# Swap by swap: a nanobody against a Runella immunity protein 30 domain

The surface this nanobody covered was mostly helical, with loops contributing a hydrophobic patch and several acidic side chains. Aromatic rings, lysines and asparagines lined the helices. The surface belonged to our target, an immunity protein 30 domain-containing protein from Runella. Nobody measured binding here: all structures and outcomes were computed predictions.

Target sequence: MKKRLIVSRKLSKDSDFEVYEDVFEFENTYNTLRLVEILFHGFDDNTENYEIQNSLLNYIIRILKNYSVNEQLQVIVTNRSCFYPHAKKWFLSFLCKYILEKDNLSNVFDIFQKYISIKETIEILNDLKIFTDDLPFEEIKYNLQYLIEEMNTKISNYNL

Starting nanobody: QVQLVQSGGGLVQAGGSLRLSCAASVRDFDNYIMGWYRQAPGKQRELVADIAFRGSTNYADSGKGRFTISRDNAKNTVYLQMNRLKPEDTAVYYCHALLIGPSREEAWGQGTQVTVSS

Modelled complex:
């Protein structure tokens, strides 16, 4: 499944669509975090079909809803390499779903602090600032600024 | 293509209530931030309220405490409950959908007139 997703995620050929059809046909069979880690390989910022990858994102979110917010954030954050560099915007899209909800901000802070190096934290926060700059939804900008400020003590102790 | 179809609105006396509805024809409604905007004659369109995927809400000061945004993801529908209406709430109200992803897709409803008589 993983290798088929990697070669098909541009969705530029008819055979690429068959891979995603097969994935969706097995929906509700063994919906685990291990499956989520495999499905993360199905994203590409330059895909020719954002609608199918939006459906994949929705499928992953349905699986993740069976786990705690910390477990959801941990699996996303610790699998960042599945998205970089080809699907960076999809990774940031996953994070925005959590940051947009005020009640998740403490969970985001805790997971970043536990699993993300200072260098990676700086990179992700900068990428999020750029990614959210043109959004009309003001709450995500406020929540992101709050998260940046809470992390500034940690970041400021890193070789400025 | 997201299409938003609004219902509700109309004429009401000051102190009255109205409920606006907006149904989305979209496959992945859960991925959309939903909102209500309004535009009074001669004014710019302004945010009234928005609601995130899992129900976190944000309200403009003008309707805070009187207006309630909610969503029903099973019905692909967002609502605006407007209580204790004032003449200054008179405007065209617009439903808004925003997809956060690699491409920023927005959609707007057709608009619903709300008129509050003194």

Residues are numbered sequentially along each chain, without an antibody numbering scheme. Each candidate made one swap in a binding loop (CDR1, CDR2 or CDR3) of the running best, which at first was the 118-residue starting design.

## R54V

R54V on the binder sent predicted binding down against the running best. In CDR2, Arg54 had rested against the target's Glu101 and made a backbone hydrogen bond to it. Valine kept the packing but lost the bond, and elsewhere the binder's Asp50 came near the like-charged target Glu139. A short, branched side chain may have fitted this spot poorly. Arginine stayed.

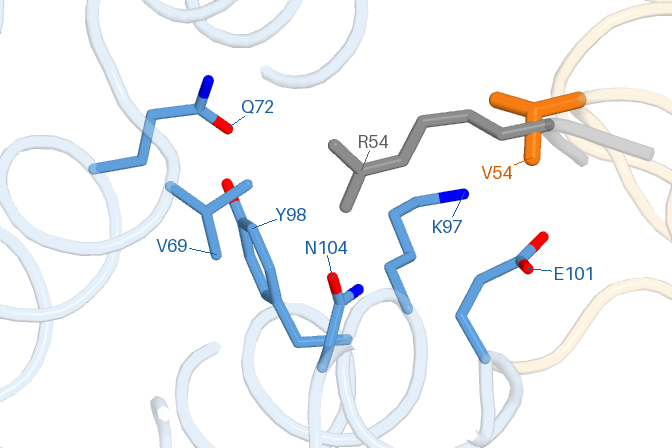
R54V, with the old side chain in gray, the new one in orange and target residues, including Lys97, Tyr98 and Glu101, in blue. Dashes in these pictures mark polar contacts in a single prediction; some don't hold up in repeat predictions, and the text doesn't count them.

## H96R

As for H96R, the binder ended up binding worse in the prediction. His96, at the base of CDR3, only grazed the target's Pro136, and arginine did the same. The contacts did not explain the drop, and the swap was discarded.

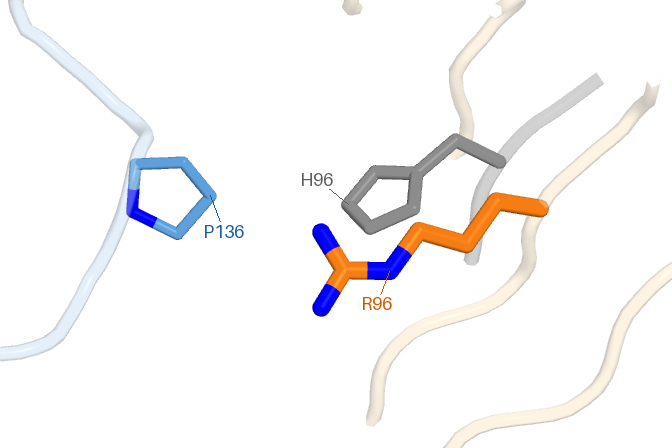
H96R beside the target's Pro136.

## D28N

Carrying D28N, the binder formed a modelled interaction that about matched that of the running best. Asp28 in CDR1 lay against the target's Asn58. Asparagine, similar in shape but neutral, kept that contact and added a hydrogen bond to the same residue. The new bond brought no clear benefit, so aspartate remained.

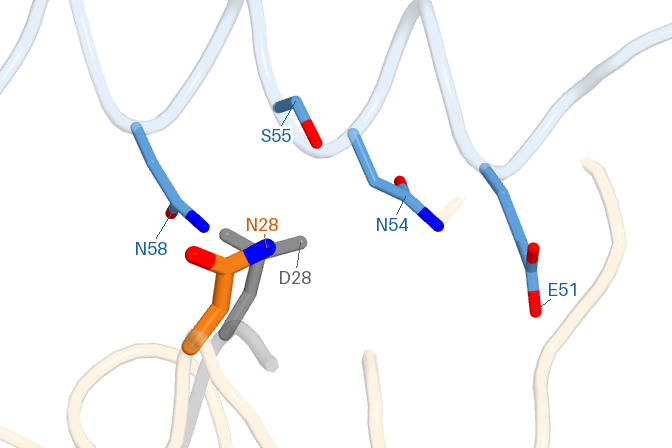
D28N with the target's Asn54, Ser55 and Asn58.

## R104K

Relative to the running best, R104K made the predicted interaction neither stronger nor weaker. Arg104 in CDR3 lay along the target's Phe131 and Leu135, hydrogen-bonded to the Phe131 backbone and formed a salt bridge with Asp134. Lysine reproduced all of this, probably because it too offers a greasy stem with a positive tip. Arginine was retained.

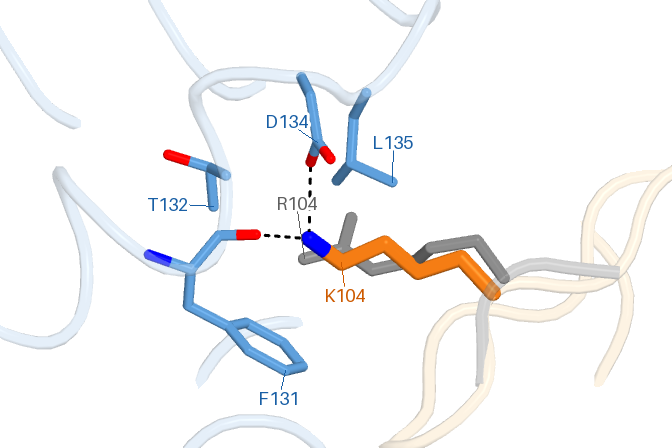
R104K with the target's Phe131, Asp134 and Leu135.

## R27M

R27M was predicted to leave the binder about as potent at binding as the running best. Arg27 in CDR1 had no consistent partner on the target, and methionine merely brushed the target's Arg62. With so little contact either way, there seemed little to gain or lose, and the swap was not kept.

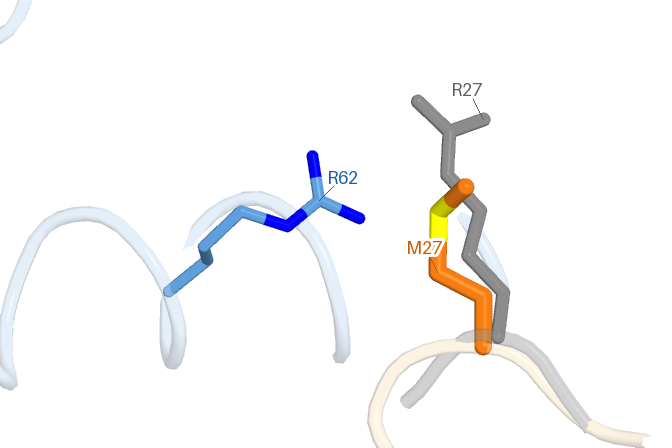
R27M near the target's Arg62, with the old binder laid onto the new pose.

## S56Y

With S56Y on the binder, computed binding went down. Ser56 in CDR2 had hydrogen-bonded to the target's Glu101. Tyrosine gave up that bond, spread across the target's Glu101, Lys102 and Asp103, and hydrogen-bonded to Asp103 instead. The wider footprint apparently did not make up for serine's compact fit, so serine stayed.

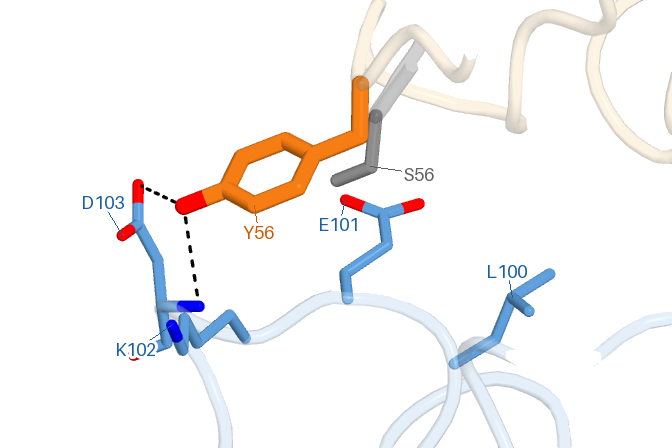
S56Y with the target's Glu101, Lys102 and Asp103.

## G101R

As for G101R, the binder was predicted to bind far worse. Gly101 in CDR3 made only glancing contact with the target's Ser93 and Phe131. The arginine candidate could not be placed reliably on the target, leaving no new contacts to interpret. One possibility was that a long, charged side chain could not be accommodated there. The swap was dropped.

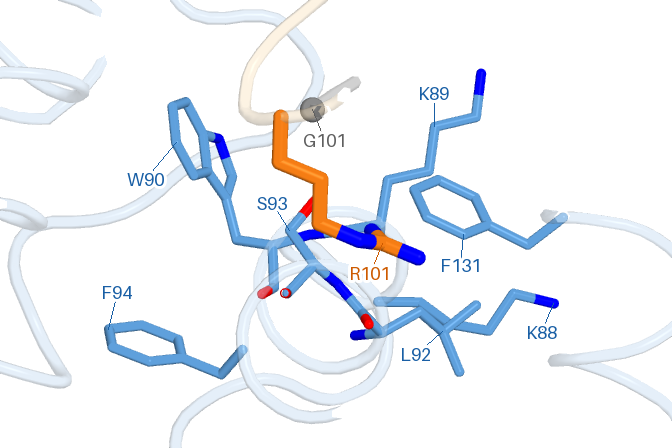
G101R laid onto the earlier design's pose, with target residues including Trp90, Ser93 and Phe131.

## R54F

Carrying R54F, the binder formed a stronger predicted interaction than the running best did. Phenylalanine preserved arginine's packing and backbone hydrogen bond with the target's Glu101, and also reached Ile61, Lys97 and Tyr98. A broad ring plausibly covered nonpolar surface that arginine had left unused and valine was too short to reach.

Elsewhere, the binder's Asp28 gained hydrogen bonds to the target's Ser55 and Asn58, while binder Asp30 lost its salt bridge to target Lys65. This candidate became the running best.

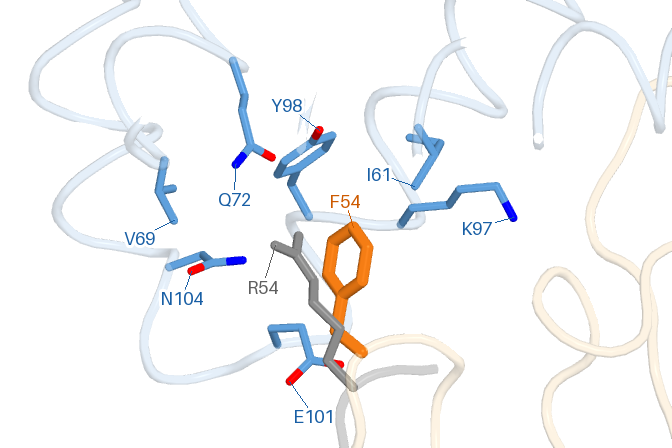
R54F among target residues including Ile61, Lys97, Tyr98 and Glu101.

## N58M

Relative to the running best, now carrying Phe54, N58M left the modelled interaction about as strong as before. The binder's Asn58, in CDR2, leaned on the target's Glu139, and so did methionine. The contact seemed to tolerate either a polar or a nonpolar side chain. Asparagine stayed.

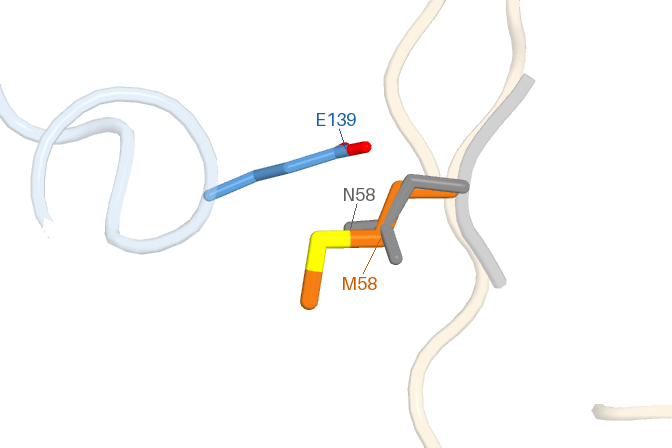
The binder's N58M swap beside the target's Glu139.

## G101T

G101T was predicted to render the binder more potent at binding the target. Where glycine had only skimmed the surface, threonine hydrogen-bonded to the target's Asn54 and nestled against Asn54 and Trp90. Its hydroxyl and methyl groups likely suited this partly polar, partly aromatic space, in a package much smaller than arginine.

CDR1 changed partners too. The binder's Arg27 gained a salt bridge to target Glu27, though it also neared the like-charged target Arg62. Binder Asp28 settled against that arginine and lost its hydrogen bonds to target Ser55 and Asn58. G101T joined R54F in the running best.

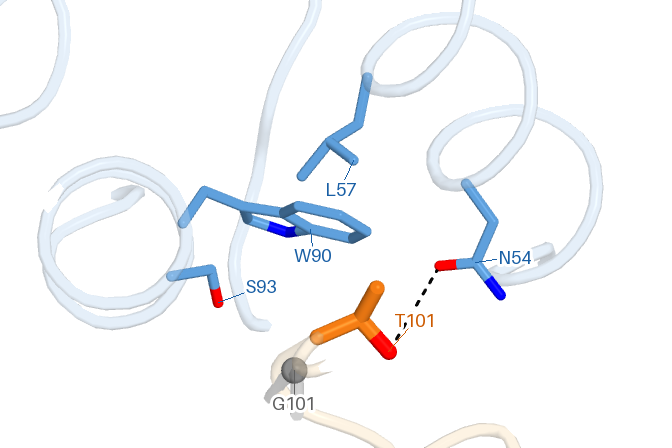
G101T with the target's Asn54, Leu57, Trp90 and Ser93.

## D28E

D28E on the binder lowered predicted binding. Asp28 now touched the target's Asn58 and Arg62 and formed a salt bridge with the latter. Glutamate kept these contacts, and the binder's Ile100 even gained a backbone hydrogen bond to target Ser93. Nothing in the contacts accounted for the loss, although a longer, more flexible side chain can cost more to hold in place. Aspartate was kept.

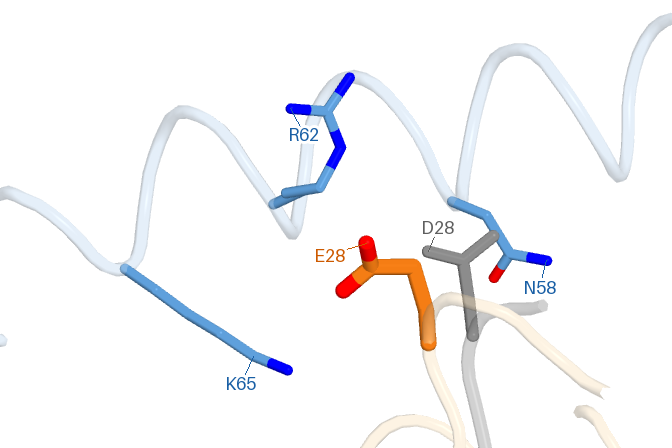
D28E with the target's Asn58, Arg62 and Lys65.

## L98T

With L98T, the binder ended up with worse expected binding. Leu98 in CDR3 sat against the target's Phe137, and threonine still reached that ring. Being smaller and more polar, it probably made a poorer partner for an aromatic surface. Leucine remained.

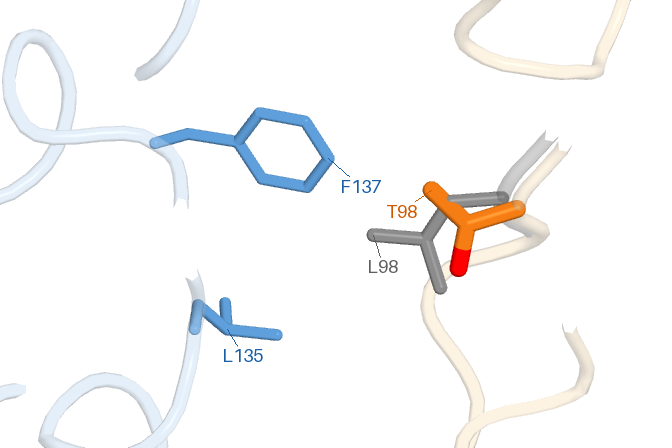
L98T with the target's Leu135 and Phe137.

## R104I

Carrying R104I, the binder formed a weaker modelled interaction than the running best did. Isoleucine still touched the target's Leu135, but lost the salt bridge to Asp134 along with the packing and backbone hydrogen bond at Phe131. Other contacts shifted as well: the binder's Leu98 and Glu106 met target Pro136, while binder Arg27 lost its salt bridge to target Glu27. Since lysine had been tolerated, the missing positive tip was a likely cause. The swap was set aside.

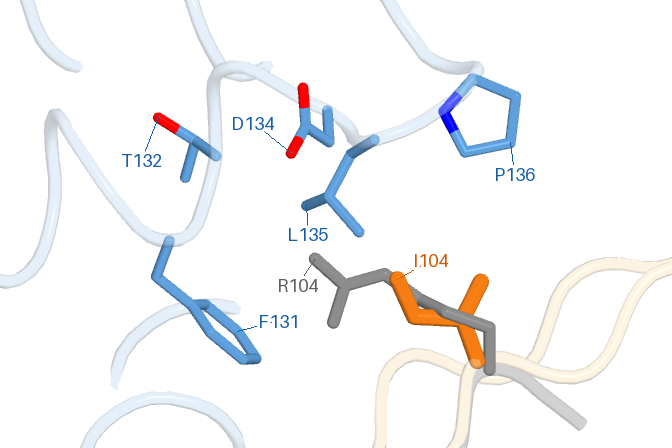
R104I with the target's Phe131, Asp134, Leu135 and Pro136.

## F53Y

Relative to the running best, F53Y made the computed interaction no stronger and no weaker. Phe53 in CDR2 rested on the target's Lys97. Tyrosine held that contact, also touched target Leu100 and made a backbone hydrogen bond to target Glu101. The ring common to both residues may have done most of the work, and phenylalanine stayed.

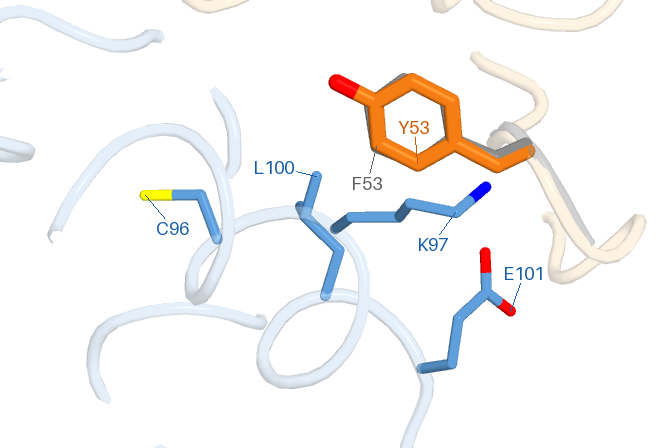
F53Y with the target's Lys97, Leu100 and Glu101.

## I100A

I100A was predicted to make the binder far less potent at binding than the running best. Ile100 in CDR3 fitted against the target's Cys96, Phe131 and Leu135. Of these, alanine reached only Leu135, though it gained a backbone hydrogen bond to target Ser93.

Further away, binder Phe54 lost contact with target Tyr98, and binder Leu98 with target Phe137. New CDR2 contacts around Phe137 did not compensate. Shrinking the side chain probably left a hydrophobic hollow unfilled, and isoleucine was retained.

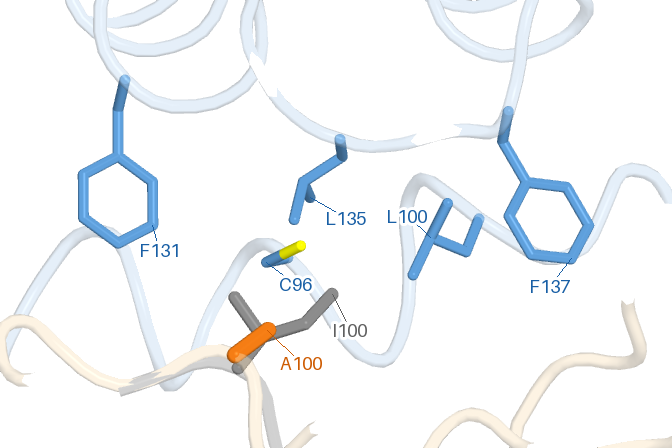
I100A with target residues including Cys96, Phe131 and Leu135.

## R104Y

R104Y on the binder brought predicted binding down. Like isoleucine, tyrosine kept only the contact with the target's Leu135, giving up arginine's hold on Phe131 and Asp134. A large ring with a hydroxyl was apparently no substitute for a flexible, positively charged side chain, so Arg104 stayed.

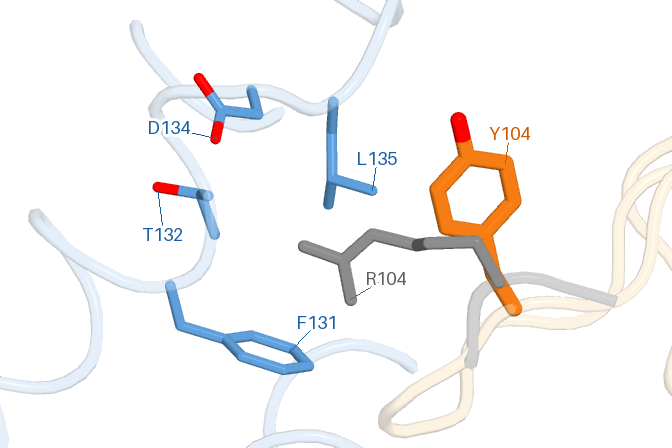
R104Y with the target's Phe131, Asp134 and Leu135.

## The design with R54F and G101T

The overall best design carried R54F and G101T. It was predicted to bind far better than the starting nanobody, and its interface was modelled with confidence.

Final sequence: QVQLVQSGGGLVQAGGSLRLSCAASVRDFDNYIMGWYRQAPGKQRELVADIAFFGSTNYADSGKGRFTISRDNAKNTVYLQMNRLKPEDTAVYYCHALLITPSREEAWGQGTQVTVSS

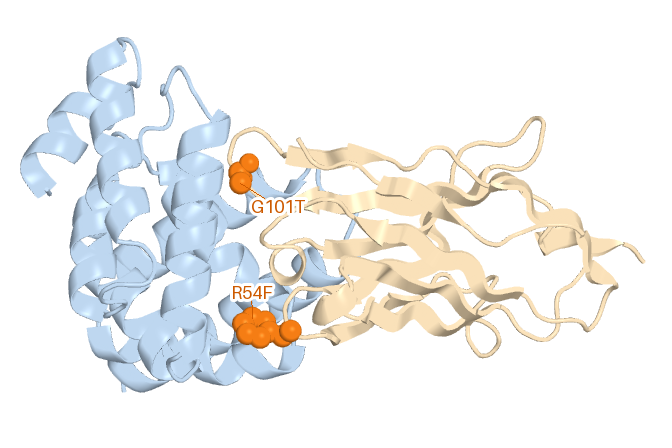
The whole final complex, with the target in pale blue, the binder in pale orange and the side chains changed by R54F and G101T as orange spheres.

## What this target wants from a binder

The predictions favored a CDR3 with substantial hydrophobic side chains: Ile100 against the target's Cys96, Phe131 and Leu135, and Leu98 against its Phe137. At binder position 101 they preferred a compact threonine that met target Asn54 and Trp90. At position 104 they favored arginine or lysine, either of which could lie along target Phe131 and pair with Asp134.

In CDR2, they favored phenylalanine at position 54, spanning target Lys97, Tyr98 and Glu101, and serine over tyrosine at 56. Either aromatic ring tested served at binder position 53, and methionine was tolerated at 58.

The changes they penalized most were alanine at binder position 100 and arginine at 101. They also argued against uncharged replacements at 104, valine at 54, threonine at 98, arginine at 96 and glutamate at 28. Added hydrogen bonds alone were a poor guide to predicted binding, whereas both retained swaps brought new packing against an aromatic residue of the target.